# Four strands and a helix against an ice-structuring protein-like target

## The two chains and the site

The target is a type-2 ice-structuring protein-like protein from Syngnathinae, the pipefish and seahorse subfamily. The binder is a 68-residue miniprotein. Both the structures and the effects of each substitution come from computation, with binding changes inferred from how a structure prediction model rates the interface; nothing here is measured.

Target: MLTVSLVVCAMVALATADDPAGDHPHTNVATCPANWKQHNNRCYYFESSTKNWADAEVQCQTMGGNLVSIHNDDEHKFLQTLTQSETWIGGSGCQTPGSFFWIDGTAMTNTVWCPEKPDNTLPECCIQTNSQVGKCWDDVACDTLLPYVCARHL

Starting binder: QEIDEDEYEPVFAMIFRFNPETKKIRVSVDYAGELLAEERAGLRAVRTREYDEDRGVPITTIGYYRRR

Predicted complex (target, then binder):
């Protein structure tokens, strides 16, 4: 990784930073960043250090993504390969009682709620995954410190 | 909902801005004080809703408060 970047940078350094087009290849479209795991057309990053939900989302944004959205069982099962503990995902019901949204703006249509969930009562309006034996979703207090998963598109 | 500011002090707030054109939601965090582990289980939350006329988007704020 470092060696590839150095080779690319060294090719015209003497003349001027004379990258002929001033345009770099769209390498972030081709592969996931280092330490991110690819699944289909998304890259995923599990962070084991803990944050409240909003700080976790802000951190994912600095890394070019959002807290993860989950749209089907395949993605739900893939997420279980990244983490087995209660973990923040990008779902929130804080905005409107009775409604949940993905922070990345994608539609929330398939859900894996734990039995008798969601409660959607303040302060419990942020979604964690890997709750209970079923590894299902629970809406919990957003100030809870949990590890989290970020996702971004290739 | 209103909070008794003589009895409660703010800790932090989450601010959600919905963009109706793109359908995207942005969240930001405003901290007012240090959040201590022993105080997390007692925080009260208050939801307020307003419209940001300068930006043309609805705003939802969830304020978190602890007892003084």
């Amino acid at each position: 990784m470092l060696t590839v970047s150095l080779v690319v940078c060294a090719m015209v350094a003497l003349a001027t930073a004379d990258d002929p087009a001033g345009d770099h290849p769209h390498t972030n479209v081709a592969t996931c960043p280092a330490n991110w795991k690819q699944h289909n057309n998304r890259c995923y990053y599990f962070e084991s250090s803990t944050k409240n939900w909003a700080d976790a989302e802000v951190q994912c944004q600095t890394m070019g993504g959002n807290l993860v959205s989950i749209h089907n069982d395949d993605e739900h099962k893939f997420l279980q390969t990244l983490t087995q503990s209660e973990t923040w995902i990008g779902g929130s019901g804080c905005q409107t009682p009775g409604s949940f949204f993905w922070i990345d703006g994608t539609a929330m249509t398939n859900t894996v709620w734990c039995p008798e969930k969601p409660d959607n009562t303040l302060p419990e309006c942020c979604i964690q995954t890997n709750s209970q034996v079923g590894k299902c979703w629970d809406d919990v207090a957003c100030d809870t410190l949990l590890p989290y998963v970020c996702a971004r598109h290739l | 909902q209103e909070i008794d500011e003589d009895e409660y002090e703010p800790v932090f707030a989450m601010i959600f801005r919905f963009n109706p054109e793109t359908k995207k939601i942005r969240v930001s965090v405003d901290y007012a004080g240090e959040l201590l582990a022993e105080e997390r289980a007692g925080l009260r939350a208050v939801r307020t809703r307003e419209y940001d006329e300068d930006r043309g988007v609805p705003i939802t704020t969830i304020g978190y408060y602890r007892r003084r």

The starting binder lays a sheet against the target, with helix 1 at one edge. On strand 1, F12 packs on target D143, M14 on A54 and C142, and F16 on W53, C94 and Q95. On strand 2, I25 meets F101 and I103, V27 meets W53 and E57, V29 meets A54, and Y31 hydrogen-bonds to D55. Strand 3 brings R47 and R49 to the target loop at C94–P97, and strand 4 adds T60 and I62. The target surface is therefore mixed: greasy patches, exposed loop backbone and a few acids.

Each mutant below is compared with the baseline, the best design so far, and its substitutions are carried forward only if it is predicted to bind better.

## The end of helix 1, beside D143 and L145

The first mutant is R40→D/L43→F. In the baseline, binder R40, on helix 1, packs on target L145, and L43, in the loop that follows, packs on D143. Relative to the baseline, R40→D/L43→F is predicted to weaken the association with the target. The model does not settle on a pose, so there are no new contacts to read. One plausible factor is charge: D40 puts an acid in a neighborhood that already holds the target's D143.

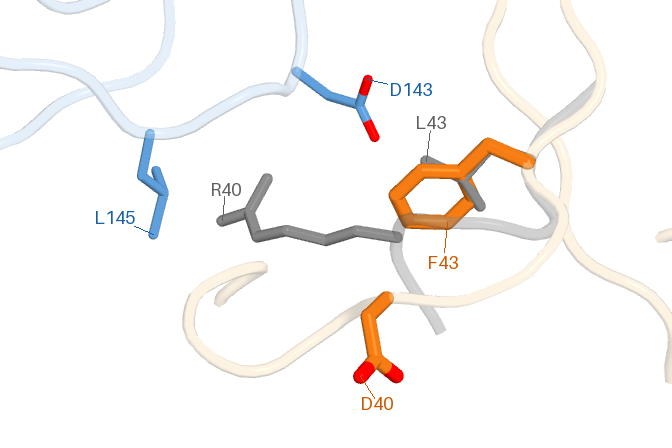
R40→D and L43→F on the binder, with target residues D143 and L145; old side chains are gray, new ones orange and target residues blue. Dashes in these pictures mark polar contacts in a single prediction; the discussion ignores those that don't recur across predictions.

The next mutant changes the same pair differently: R40→V/L43→I. The baseline is still the starting design, so the contacts at stake are again those with L145 and D143. Note on R40→V/L43→I: it is predicted to weaken affinity for the target. Again the pose is uncertain. Valine is shorter than arginine and uncharged, so it probably covers L145 less well, though the two substitutions cannot be separated.

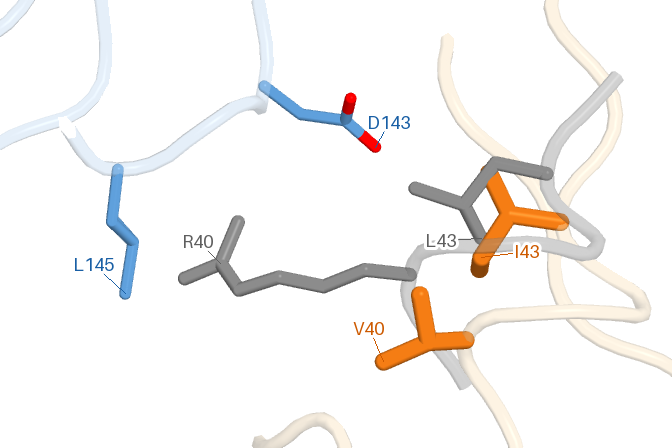
R40→V and L43→I on the binder, with target residues D143 and L145.

L43→S/R47→N keeps R40 and reaches into strand 3. L43 packs on D143, while R47 hydrogen-bonds to the backbone of target C94 and packs on P97 and L122. L43→S/R47→N is a predicted loss for binding. The mutant's placement is unreliable, but asparagine is much shorter than arginine and may not span the same contacts.

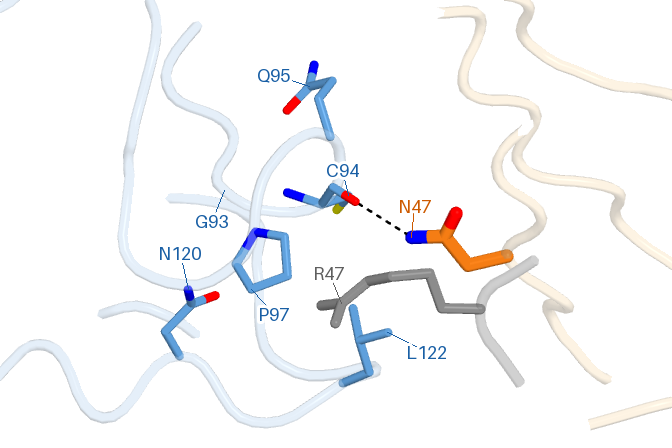
R47→N on the binder, with target residues G93, C94, Q95, P97, N120 and L122.

## The face of the sheet

F16→G/I25→E/R47→M alters three strands at once. F16 packs on W53, C94 and Q95; I25 packs on F101 and I103; R47 makes the C94, P97 and L122 contacts just described. The sequence containing F16→G/I25→E/R47→M is predicted to bind the target much more loosely. No dependable pose emerges. The likeliest reason is lost hydrophobic contact: glycine has no side chain to offer W53, and glutamate places a charge beside F101 and I103. How much each substitution contributes is unknown.

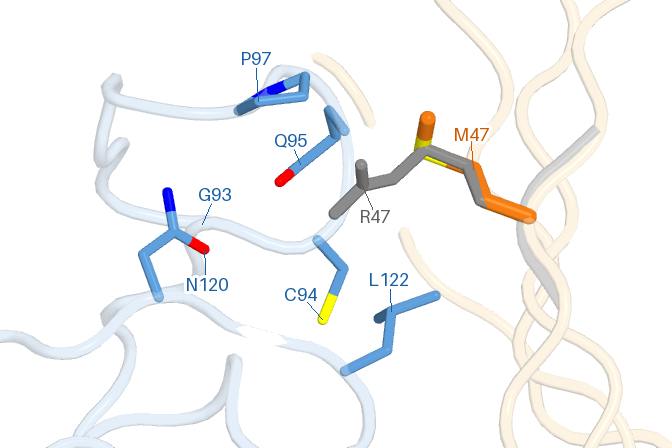
R47→M laid onto the earlier design's pose, with target residues G93, C94, Q95, P97, N120 and L122.

Y31→F/V46→P pairs a strand 2 position with one on strand 3. Y31 hydrogen-bonds to target D55 and packs against it; V46 only grazes L122. Variant Y31→F/V46→P, scored against the target: a large predicted loss in affinity. The interface is not confidently modeled. Phenylalanine lacks the hydroxyl and cannot make the hydrogen bond to D55, while proline may disturb the strand; either could matter.

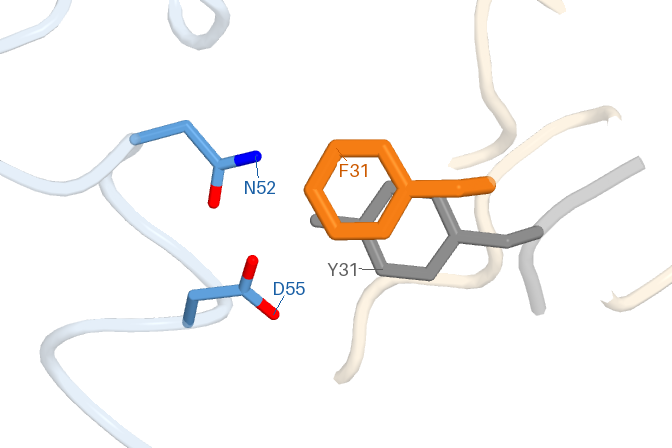
Y31→F laid onto the earlier design's pose, with target residues N52 and D55.

A45→L/V46→W enlarges two neighbors on strand 3. A45 packs on target P123, and V46 has its slight contact with L122. It is A45→L/V46→W whose consequences for binding are predicted here: binding worsens. The pose is too uncertain to show where the larger groups go. Crowding is a reasonable guess, since both side chains grow.

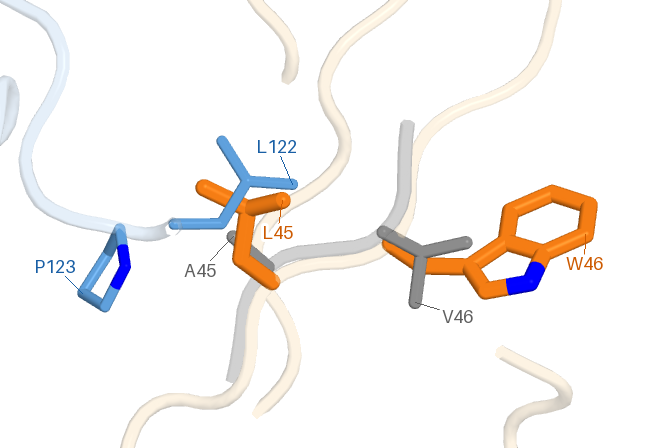
A45→L and V46→W laid onto the earlier design's pose, with target residues L122 and P123.

R49→E/I62→K changes the charge at two sites. R49, on strand 3, hydrogen-bonds to the backbone of Q95 and to T96; I62, on strand 4, packs on C94 and L122. Relative to the baseline, R49→E/I62→K is predicted to weaken the association with the target greatly. The model gives no trustworthy arrangement. Lysine is a poor match for I62's nonpolar role, and glutamate reverses the charge of R49, so both changes may contribute.

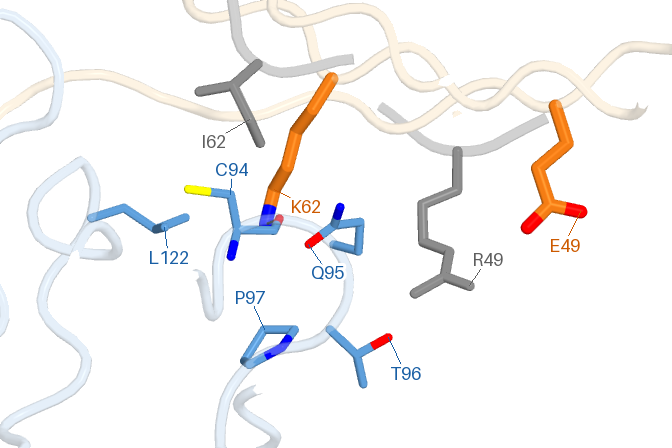
R49→E and I62→K on the binder, with target residues C94, Q95, T96, P97 and L122.

M14→K/Y64→L touches strands 1 and 4. M14 packs on A54 and C142, and Y64 has only marginal contact with P123 and C142. Note on M14→K/Y64→L: it is predicted to weaken affinity for the target severely. With no reliable pose, the clearest clue is polarity, because M14→K places a charged group where a nonpolar one had packed.

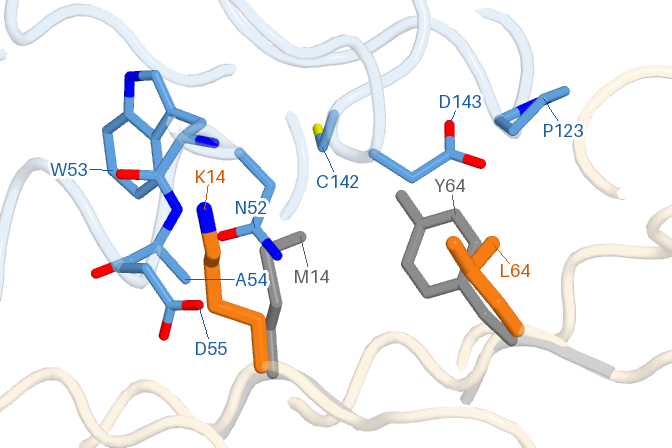
M14→K and Y64→L laid onto the earlier design's pose, with target residues N52, W53, A54, D55, P123, C142 and D143.

## Strands 1 and 2 along the target helix

F12→Y/V29→P works at two points near the target's W53–V58 helix. F12 packs on D143, and V29 packs on A54. F12→Y/V29→P is a large predicted gain for binding, and this mutant becomes the new baseline. Y12 now hydrogen-bonds to target N52, P29 packs on V58, and the unchanged V27 adds A54 to its contacts. The new hydroxyl explains how Y12 can bond to N52, but the pair was tested together, so neither substitution earns the credit alone.

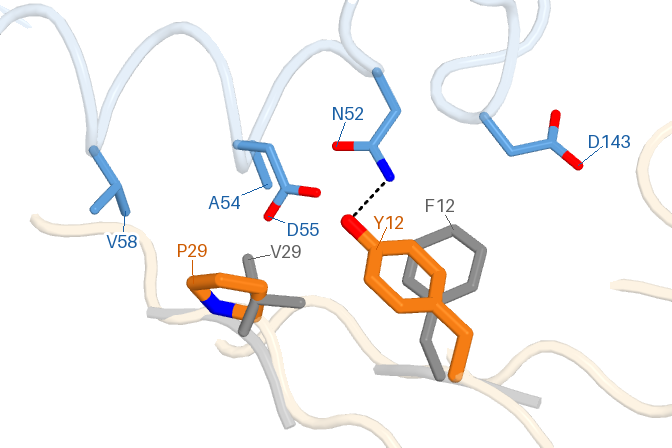
F12→Y and V29→P on the binder, with target residues N52, A54, D55, V58 and D143.

## The far end of strand 2 and the edge of strand 3

I3→L/K24→R starts from that new baseline. I3, in a loop, has no steady contact with the target; K24, on strand 2, lightly touches D104 and G105. The sequence containing I3→L/K24→R is predicted to bind the target more loosely. Yet R24 appears to gain contacts: hydrogen bonds to N66 and to the backbone of D104, plus packing on D104. The contacts do not explain the loss, a reminder that more bonds in a model need not mean a better predicted interface.

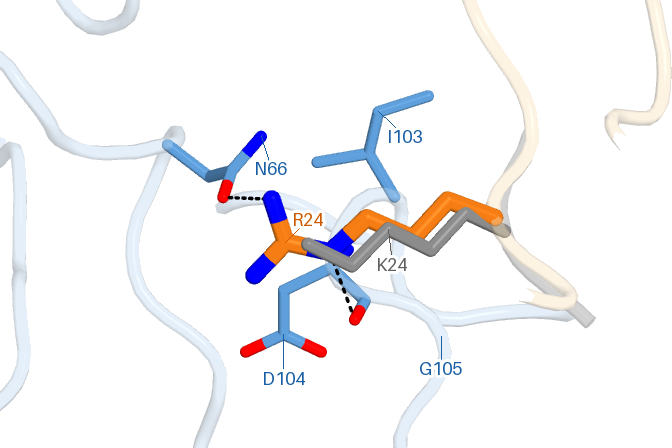
K24→R on the binder, with target residues N66, I103, D104 and G105.

R26→E/A45→F/R47→D changes one residue on strand 2 and two on strand 3. R26 lies at the margin near Q61 and I103, A45 packs on P123, and R47 hydrogen-bonds to the C94 backbone while packing on P97 and L122. Variant R26→E/A45→F/R47→D, scored against the target: a predicted loss in affinity. F45 still packs on P123, but D47 keeps only L122. R49 picks up a hydrogen bond to the C94 backbone, without making up the difference. Aspartate's shorter side chain probably accounts for the contacts lost at 47.

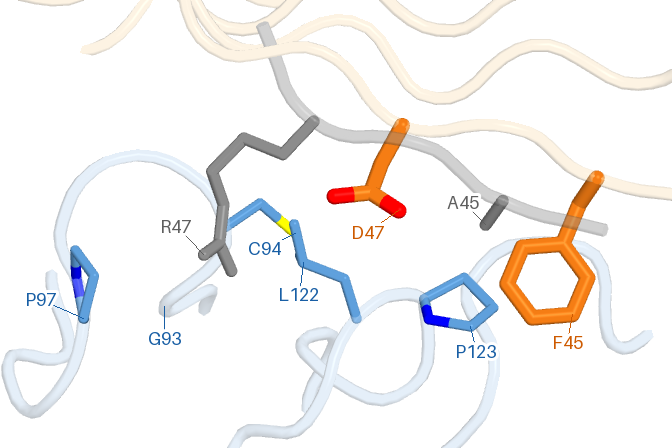
A45→F and R47→D on the binder, with target residues G93, C94, P97, L122 and P123.

I3→L/E34→P alters two loop positions, neither of which has a steady target contact. It is I3→L/E34→P whose consequences for binding are predicted here: binding holds, at about the same level, and the baseline stays. Neither new residue reaches the target, which fits the lack of effect. It also makes I3→L a less likely source of the loss seen when it accompanied K24→R.

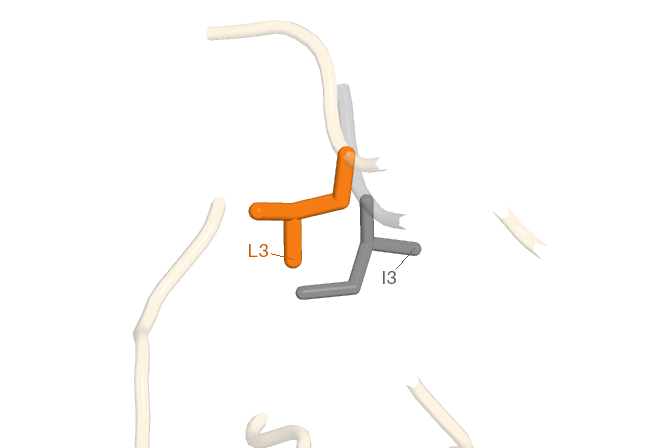
I3→L on the binder, where no target residue is close enough to be drawn.

K24→Y/L43→V/T60→Y spreads over strand 2, the loop after helix 1 and strand 4. K24 lightly touches D104 and G105, L43 brushes D143, and T60 packs on Q95. Relative to the baseline, K24→Y/L43→V/T60→Y is predicted to weaken the association with the target greatly. Y24 packs on D104, Y60 stays on Q95, and V43 makes no steady contact. Elsewhere, R40 trades L145 for a salt bridge with D143, F16 gains I103 and A45 gains L122, while Y12 loses its hydrogen bond to N52 and V27 loses A54. The bulk of two added tyrosines may shift the binder, but the contacts do not say which substitution is responsible.

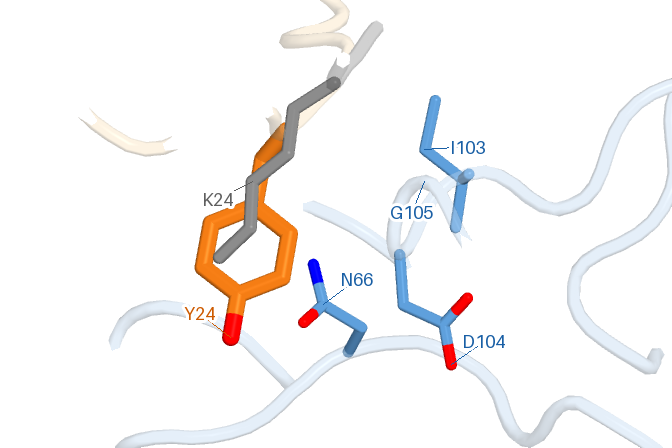
K24→Y on the binder, with target residues N66, I103, D104 and G105.

## Strand 1 against A54 and C142

Y12→L/M14→L/G42→L places three leucines, two on strand 1 and one on helix 1. Y12 hydrogen-bonds to N52, M14 packs on A54 and C142, and G42 has no steady target contact. Note on Y12→L/M14→L/G42→L: it is predicted to improve affinity for the target, and it becomes the baseline. L12 merely skims N52 and D143, L14 keeps both of M14's partners, and L42 stays clear of the target. F18 now packs on Q95 and F101, T60 moves from Q95 to C94, and I62 loses L122. The added nonpolar packing by F18 may outweigh the lost hydrogen bond, though the three substitutions are not separated.

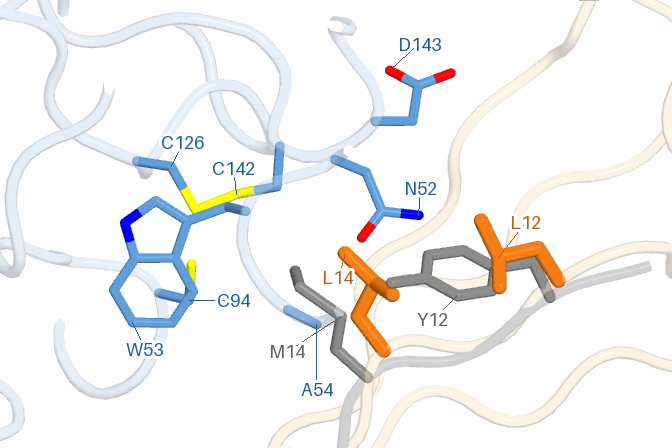
Y12→L and M14→L on the binder, with target residues N52, W53, A54, C94, C126, C142 and D143.

## Strand 3 over the C94–P97 loop

K24→R/R47→Y revisits two positions. In this baseline K24 has no steady contact, while R47 hydrogen-bonds to the backbone of C94 and Q95 and packs on P97 and L122. K24→R/R47→Y is a predicted gain for binding, and the baseline moves again. R24 only just reaches G105. Y47 retains the hydrogen bond to the C94 backbone and packs on C94, L122 and P123; F18 adds T96, and R49 adds P97. Tyrosine combines a polar hydroxyl with a broad aromatic ring, which plausibly suits this mixed surface. Because K24→R comes along, the credit is not proven to belong to Y47.

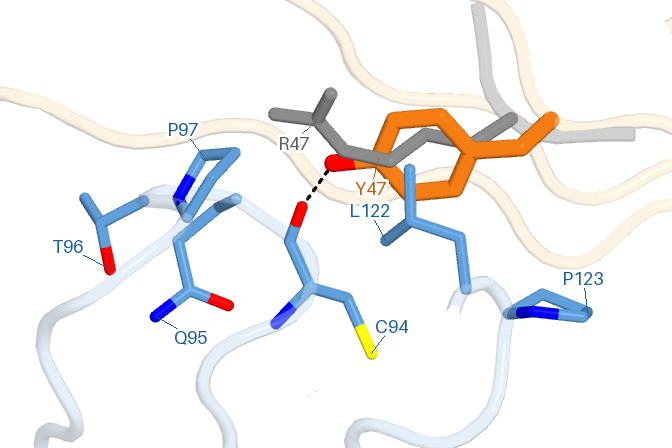
R47→Y on the binder, with target residues C94, Q95, T96, P97, L122 and P123.

## Strand 4 beside C94 and D143

T60→V/Y64→W changes two strand 4 residues. T60 packs on C94; Y64 now hydrogen-bonds to the backbone of D143 and packs on that residue. The sequence containing T60→V/Y64→W is predicted to bind the target much more loosely, so the baseline stands. The pose is not dependable. Tryptophan is larger than tyrosine and lacks its hydroxyl, so a poorer fit at D143 is plausible, but T60→V may also contribute.

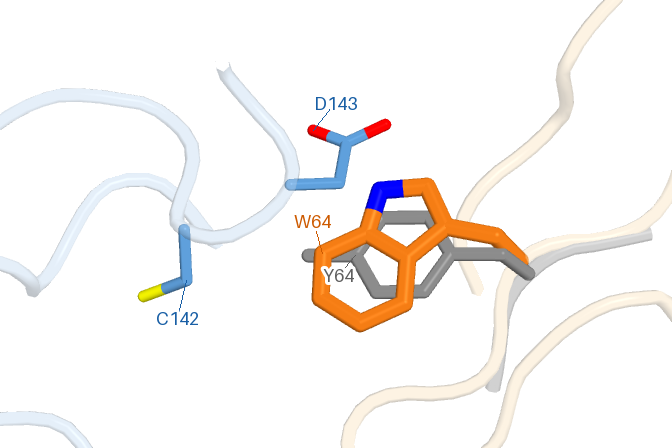
Y64→W laid onto the earlier design's pose, with target residues C142 and D143.

## What this target wants from a binder

The best design overall is the K24→R/R47→Y mutant, which also carries L12, L14, P29 and L42. It is predicted to bind far better than the starting design, and its modeled interface is confident.

Final binder: QEIDEDEYEPVLALIFRFNPETKRIRVSPDYAGELLAEERALLRAVYTREYDEDRGVPITTIGYYRRR

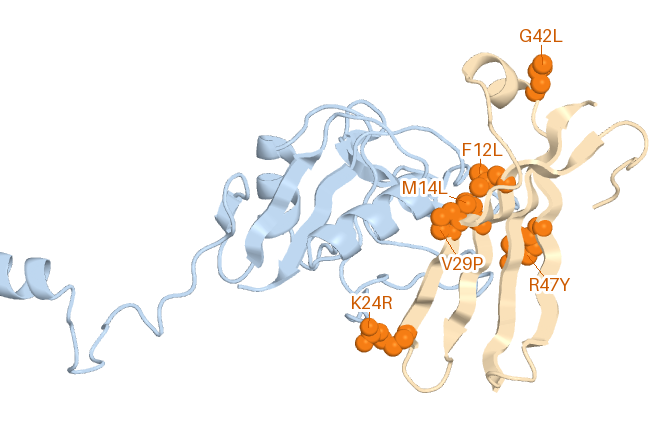
The whole final complex, with the target pale blue, the binder pale orange and the side chains that differ from the start shown as orange spheres.

The predictions favor a nonpolar core across strands 1 and 2. L14 sits on A54 and C142, F16 on W53 and C94, F18 on Q95, T96 and F101, and I25 on Q95, F101 and I103. V27 and P29 line the target helix. Lysine at 14 and glutamate at 25 both appear in mutants with large predicted losses, so charge is best kept out of this core. Position 12 tolerates leucine in place of a hydrogen-bonding tyrosine, at least alongside L14 and L42.

Around that core, the predictions favor side chains that pair a polar group with some bulk. Y31 hydrogen-bonds to N52 and D55, and Y64 to the backbone of D143; mutants that replace either tyrosine all fare much worse, always with a second change. At 47, tyrosine holds the C94 backbone and covers L122 and P123, whereas asparagine, methionine and aspartate all occur in losing mutants. R40 reaches the D143 backbone and L145, and neither aspartate nor valine is favored there, though L43 changed each time.

Strand 3 and strand 4 call for restraint. Larger residues at 45 and a lysine at 62 appear only in mutants predicted to bind worse, as do all replacements tried at 43 and 60. Position 24 is ambiguous: arginine accompanies one loss and one gain. Loop positions 3 and 34, away from the target, seem to matter little. The broad lesson is to keep the greasy center greasy, place hydroxyls and arginine where the target offers backbone or polar partners, and avoid judging a substitution by its number of new contacts alone.